Designing a minibinder against a Haloferacaceae SCP domain-containing protein

The target was an SCP domain-containing protein from Haloferacaceae.

Target sequence: MDTEPIHVETLVHHFVNEVRTDHGLSELAYDKDLERIARAHSEAMADRRFFSHTTPDGRSAFDRYVSHGYWSSTQRRRRCGENISRRTFRLSRIEGVSERRRARAVTELARTVVDGWMGSAGHRRNVLGQKWEREGVGAAIDASGSGSDTVRLYVTQNFA

Starting binder: MSRRPLTKADRDELFLWMFDKFVEQGQTDPEAFDEFVRRHKREVRAFRRSTGGSVEDFKARNS

Modelled complex:
Amino acid sequence: MDTEPIHVETLVHHFVNEVRTDHGLSELAYDKDLERIARAHSEAMADRRFFSHTTPDGRSAFDRYVSHGYWSSTQRRRRCGENISRRTFRLSRIEGVSERRRARAVTELARTVVDGWMGSAGHRRNVLGQKWEREGVGAAIDASGSGSDTVRLYVTQNFA
Amino acid sequence: MSRRPLTKADRDELFLWMFDKFVEQGQTDPEAFDEFVRRHKREVRAFRRSTGGSVEDFKARNS
């Protein structure tokens, strides 16, 4: 179950940088600390079944960077940005199928995530932000529909 | 003379093949994947230019 988000994260990062270079922007470096921050939020959204930049107990994206210790105490510029995505998909498209079919399904899912961000003005401004130098991407799956083929993928993208 | 550009279908299938190969190697690092993709795109272009072979021929040679 959890191996799926790792592959989605790799593909999302690739497609984000593809979109950025297509718009004449530099690629974002991949930041493992931002990945951890992003994954923790995706896991929270999956586990607690909410879809928001703000957790049910009121923590913003900025608060989550602070809690992680992302910035040093002397850092003057604390850049923070976040996109989130929630997608439903069918487990049968990736489980019990050939490697080629699984790769196609996961690739299409990741492309759908990035296309969704590009189709929203607020999310698109983050993806195409010239001020960003790096990103991390983290995903989680909510498969709590027992006996259901339908699951929800949460993806969080954090910038700095 | 350069070779004709690959079709979208060819590019999509090559991408899936590269992703599958990358994962088979146990790799997960996104920056490594981007470099893997760039390198294999260059190799495919060189292969087609020197041999006239198809993407399928390249994939078979590099399986």
């Amino acid at each position: 179950m959890d191996t799926e988000p790792i592959h989605v994260e790799t593909l999302v990062h690739h497609f984000v940088n593809e979109v950025r270079t297509d718009h004449g922007l530099s690629e974002l470096a991949y930041d493992k600390d931002l990945e951890r921050i992003a994954r923790a939020h995706s896991e929270a959204m999956a586990d607690r079944r909410f879809f928001s930049h703000t957790t049910p107990d009121g923590r913003s994206a900025f608060d989550r960077y602070v809690s992680h210790g992302y910035w040093s105490s002397t850092q003057r510029r604390r850049r923070c940005g976040e996109n989130i995505s929630r997608r439903t998909f069918r487990l049968s498209r990736i489980e019990g199928v050939s490697e080629r079919r699984r790769a196609r399904a996961v690739t299409e899912l990741a492309r759908t995530v990035v296309d969704g961000w590009m189709g929203s003005a607020g999310h698109r401004r983050n993806v195409l932000g010239q001020k960003w130098e790096r990103e991390g991407v983290g995903a989680a799956i909510d498969a709590s529909g027992s006996g259901s083929d339908t699951v929800r993928l949460y993806v969080t993208q954090n910038f700095a | 003379m350069s070779r004709r550009p690959l079709t979208k279908a060819d590019r999509d299938e090559l991408f899936l093949w590269m992703f599958d190969k990358f994962v088979e190697q146990g790799q997960t690092d996104p920056e490594a994947f981007d470099e893997f993709v760039r390198r294999h795109k260059r190799e495919v272009r060189a292969f087609r230019r020197s041999t006239g072979g198809s993407v399928e021929d390249f994939k078979a040679r590099n399986s």

All structures and effects on binding described here were computed predictions, not measurements.

The first step was F15W, in the binder's first helix, where phenylalanine had rested against the target's L11, H14, F15 and T107. The variant scored far below the parent sequence. It could not be placed reliably on the target, perhaps because the larger indole ring did not fit.

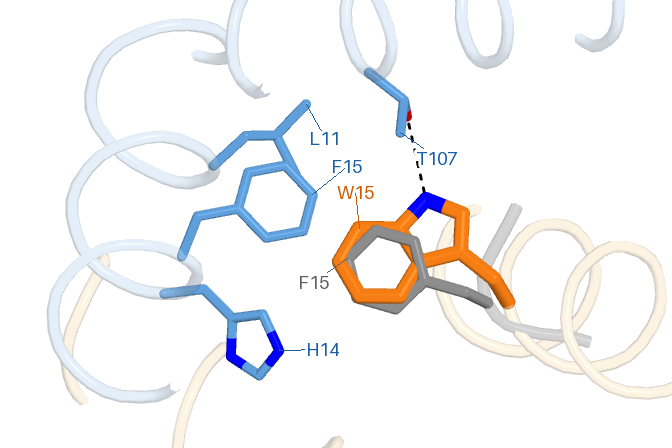
F15W beside target L11, H14, F15 and T107, with the old side chain gray, the new one orange and target residues blue. In every panel, a dashed line is a polar contact in that particular model; the text goes by what most predictions agree on, which may be fewer bonds.

Next came L16M, at the neighboring leucine, which had touched target A103, R104 and T107. Predicted binding was weaker. Methionine kept R104 and T107 but lost A103, suggesting that branched leucine filled this patch better.

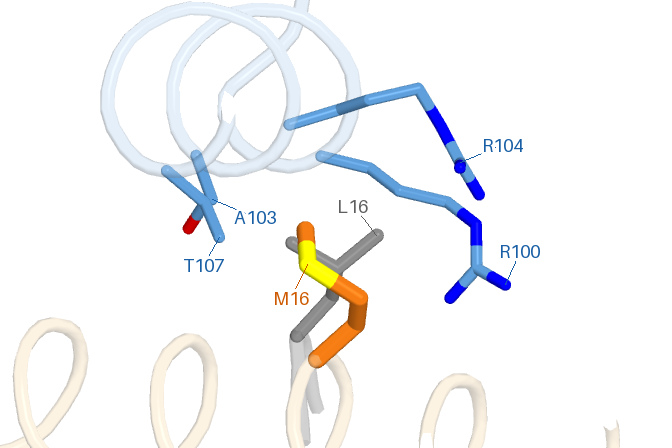
L16M with target R100, A103, R104 and T107.

The third step combined E13D, T28S, E31L and R38E. Binder E13 had formed salt bridges with target R100 and R104, and loop residue T28 had touched I6 and made a backbone hydrogen bond to T10. In the second helix, E31 had hydrogen-bonded to the backbone of target Y30, and R38 had paired with E27. The modelled interface deteriorated. The shorter D13 reached only R100, S28 lost I6, L31 merely grazed Y30, and the charge reversal at 38 broke its salt bridge. Any of these losses might have contributed.

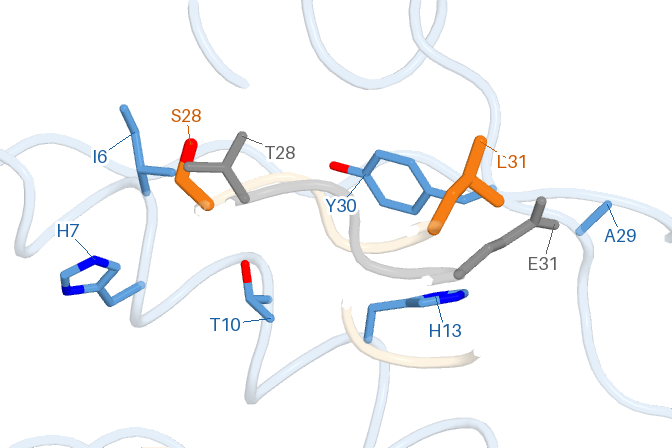
T28S and E31L near target I6, T10 and Y30.

E13K, D20E, V23I and E24R all fell in the first helix. Binder E13 had paired with target arginines, V23 had touched H7, and D20 and E24 had sat near the similarly charged E99. This variant scored far below the parent sequence and had no dependable bound position. Lysine facing R100 and R104 was a plausible cause, though it was not tested alone.

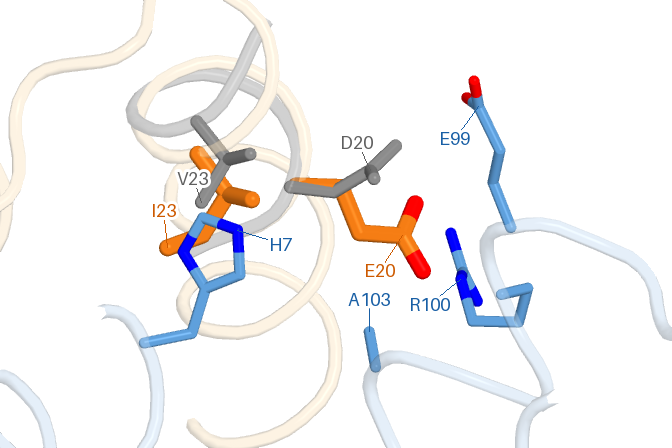
V23I and D20E, overlaid on the earlier design's pose, near target H7, E99 and R100.

The following step made F19A, V23Q, P30T and F33Q. Binder F19 had contacted target H7, L11 and A103, with V23 also on H7; P30 had met T10, H13 and Y30, and F33 had met T10, L11 and H14. Predicted binding became much weaker. No convincing complex emerged, probably because so much nonpolar surface was removed at once.

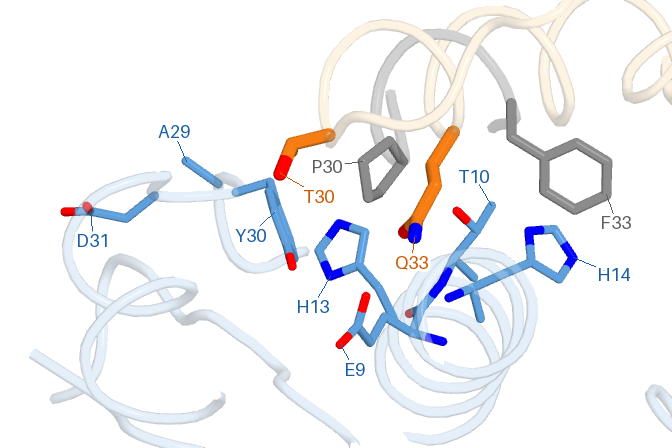
F33Q and P30T, overlaid on the earlier design's pose, near target T10, H13, H14 and Y30.

D20Q replaced the binder aspartate lying near target E99. The modelled interface improved, and this variant became the parent sequence. Glutamine settled against target R100 and A103, although binder E13 lost R104 and L16 lost T107. A neutral, longer side chain probably relieved repulsion while adding packing.

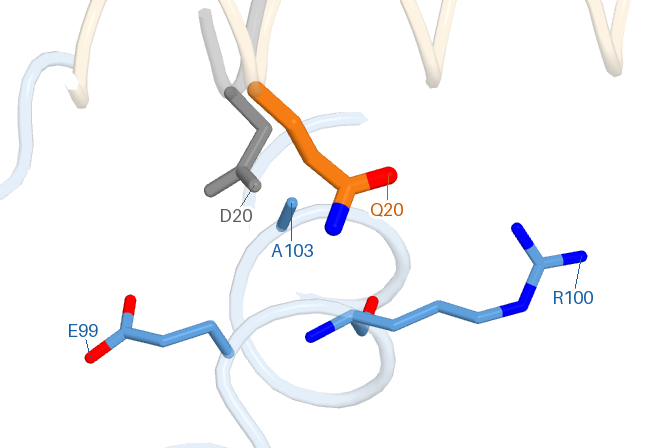
D20Q with target E99, R100 and A103.

The seventh step introduced D12L, E13P, F19Q and E31D. Binder D12 had brushed target R111, E13 had paired with R100, F19 had lain against H7, L11 and A103, and E31 had engaged Y30. Predicted binding was about the same, so the parent sequence stayed. Q19 hydrogen-bonded to target T107 and D31 to H13, while P13 lost the salt bridge and Q20 lost its packing. Gains and losses may have cancelled.

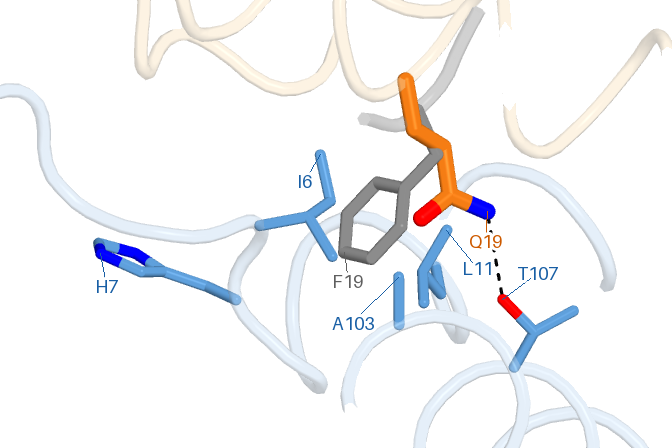
F19Q among target I6, H7, L11, A103 and T107.

K8R, E24A, K41E and K59I changed binder residues that by then had no steady target contacts, although K59, in the third helix, lay near the positive target R100. The variant scored above the parent sequence and replaced it. None of the new side chains held a lasting contact either. Removing the charge at 59 may have helped, but the contacts did not establish a cause.

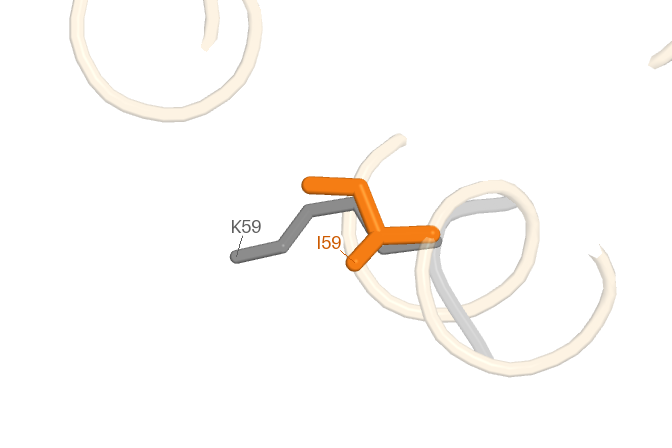
K59I, with no target residue close enough to draw.

R11K altered a first-helix arginine that had no regular partner on the target. The modelled interface was essentially unchanged, and arginine was kept. Lysine preserved the charge and likewise found no partner.

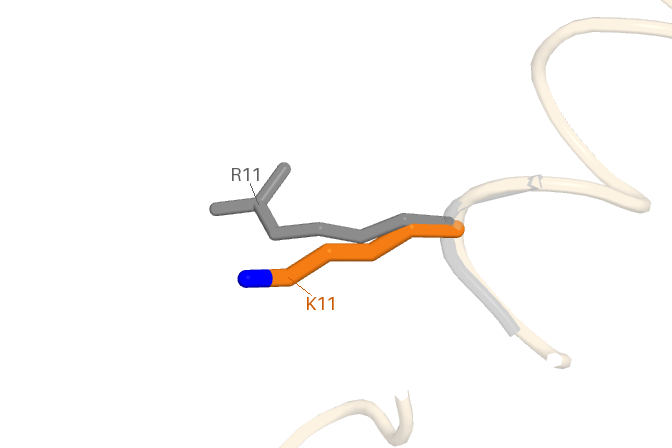
R11K, with no target residue near enough to show.

F15A changed the binder residue lying against target L11, H14, F15 and T107. Predicted binding was stronger, and the substitution was carried forward. Alanine touched only target F15, but binder R8 now reached target R111 and formed a salt bridge with D115, while R11 met E18. Some contacts disappeared, including that of binder V23 with target H7. Together with the tryptophan result, this suggested that a bulky ring had kept the start of the helix from settling onto the target.

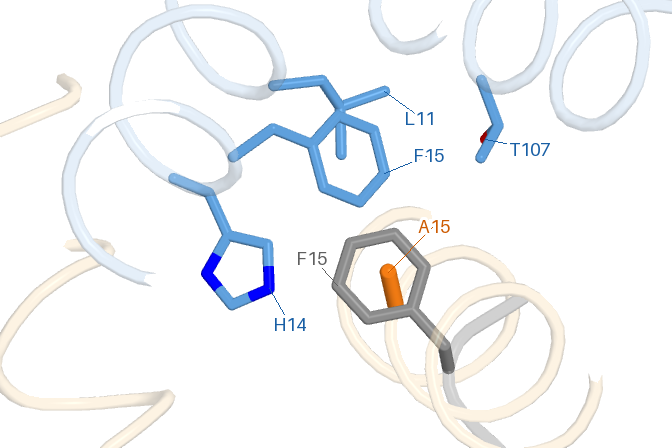
F15A with target L11, H14, F15 and T107.

R11Q, D12G, E31N and V37L followed. Binder R11 and D12 had been forming salt bridges with target D22 and R111, respectively, while E31 had skimmed Y30 and V37 had rested on H14. The modelled interface deteriorated sharply, leaving no trustworthy placement. Removing those charges and putting flexible glycine into a helix were both possible causes.

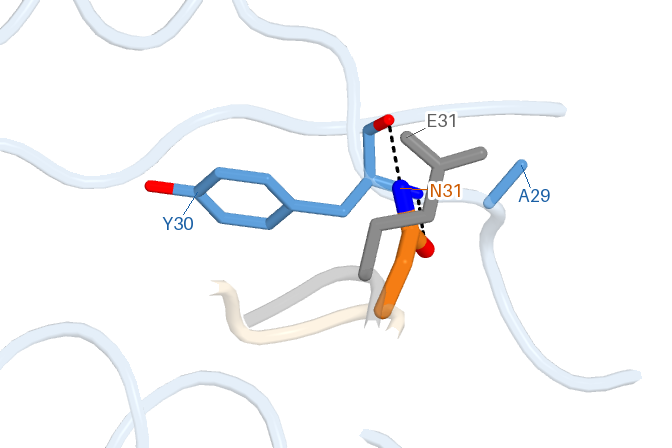
E31N near target A29 and Y30.

The twelfth step joined D12A, F19M, P30I and V37I. Besides the pairing of binder D12 with target R111, F19 had contacted H7, T10, L11, A103 and V106, P30 had touched T10, H13 and Y30, and V37 had met H14. The result scored far below the parent sequence. Its binding position was uncertain, so the cause could not be traced, but staying nonpolar at 19, 30 and 37 did not protect this combination.

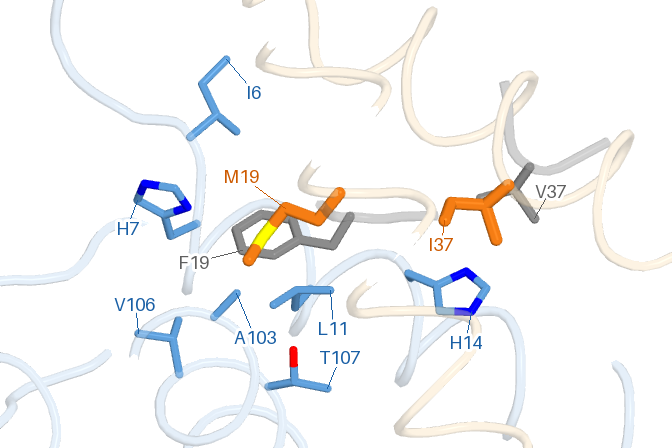
F19M and V37I near target H7, L11, H14, A103 and V106.

T28Q changed the binder's loop threonine, which had leaned on target H7 and hydrogen-bonded through the backbone to T10. Predicted binding was weaker. Glutamine kept both interactions and added a hydrogen bond to H7, so the contacts did not explain the decline.

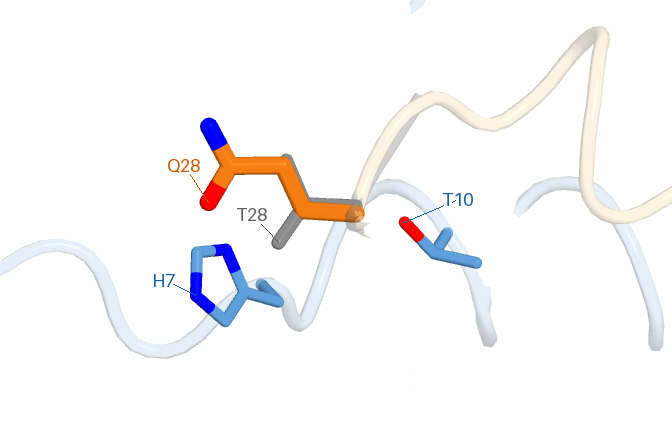
T28Q with target H7 and T10.

E13D, A15D, E31K and F33W came next. Binder E13 had paired with target R104, A15 had touched F15, E31 had grazed Y30, and F33 had lain against T10 and H14. The modelled interface deteriorated greatly. Although D15 and W33 each hydrogen-bonded to target H14, D13 lost its salt bridge and binder R8 lost its partners. D15 also brought a negative charge close to target E18, a likely liability.

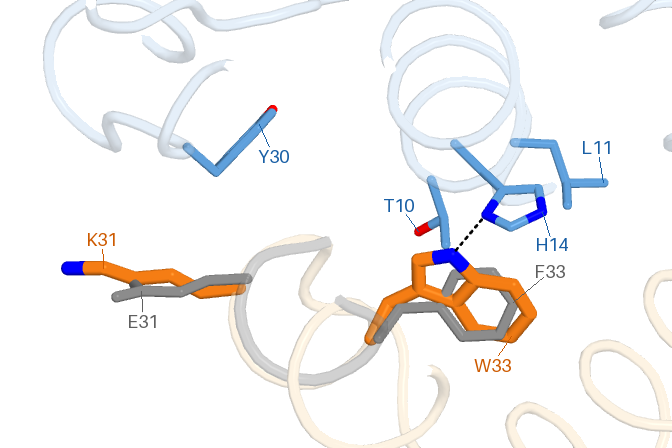
F33W and E31K near target T10, L11, H14 and Y30.

T28H returned to the loop residue that met target H7 and T10. It scored about level with the parent sequence, which was retained. Histidine preserved both the packing and the backbone hydrogen bond. Since that bond survived every substitution here, it apparently did not account for their differing outcomes.

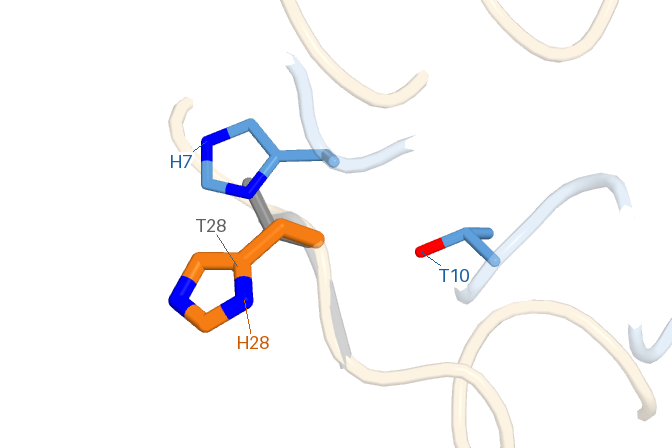
T28H with target H7 and T10.

R8K, A15F, Q20D and D57E were then made together. Binder R8 had engaged target R111 and D115, A15 had touched F15, Q20 had met R100 and A103, and D57 had lacked a steady partner. Predicted binding was far weaker. F15 regained its old contacts and D20 again lay near target E99, while K8 made no lasting contact and R11 lost E18 and D22. Undoing the earlier gains at 15 and 20 probably contributed, though neither was isolated here.

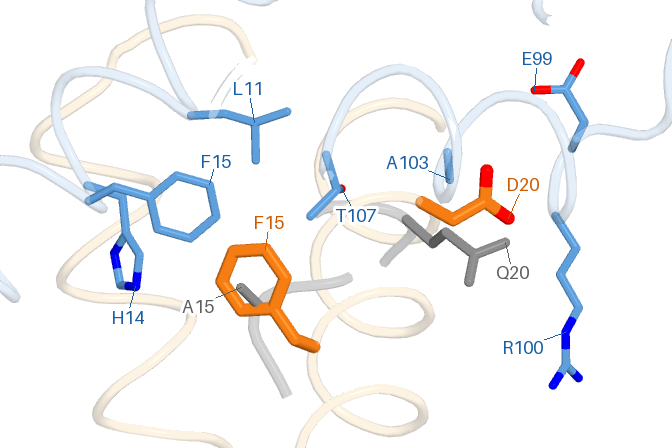
A15F and Q20D near target L11, H14, F15, E99, R100 and A103.

The best design overall was the one from step ten, carrying K8R, F15A, D20Q, E24A, K41E and K59I. It scored far above the starting binder, with a confidently predicted interface.

Final binder: MSRRPLTRADRDELALWMFQKFVAQGQTDPEAFDEFVRRHEREVRAFRRSTGGSVEDFIARNS

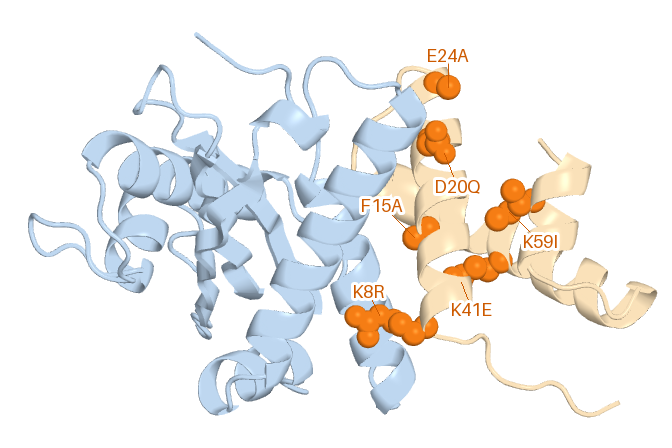
The whole final complex, with the target pale blue, the binder pale orange and side chains differing from the start as orange spheres.

The clearest preferences in the predictions, each shown by a single substitution, were in the binder's first helix: small alanine at 15 against target F15, leucine at 16 against A103, R104 and T107, and neutral glutamine at 20 against R100 and A103. In the loop, threonine or histidine at 28 suited target H7.

The rest of the favored interface rested on less direct evidence. Binder F19, P30, F33 and V37 supplied nonpolar packing, chiefly around target H7, T10, L11, H13 and H14, although one combination tolerated glutamine at 19. Complementary charges surrounded them: binder R8, R11 and R38 paired with target D115, D22 and E27, while binder D12, E13 and D29 paired with target R111, R104 and K32.

The predictions disfavored aromatic bulk at binder position 15, methionine at 16, aspartate at 20 and glutamine at 28. From combined substitutions, they also cautioned against acid at 15, charge reversal at 13 or 38, and replacing several packing residues together.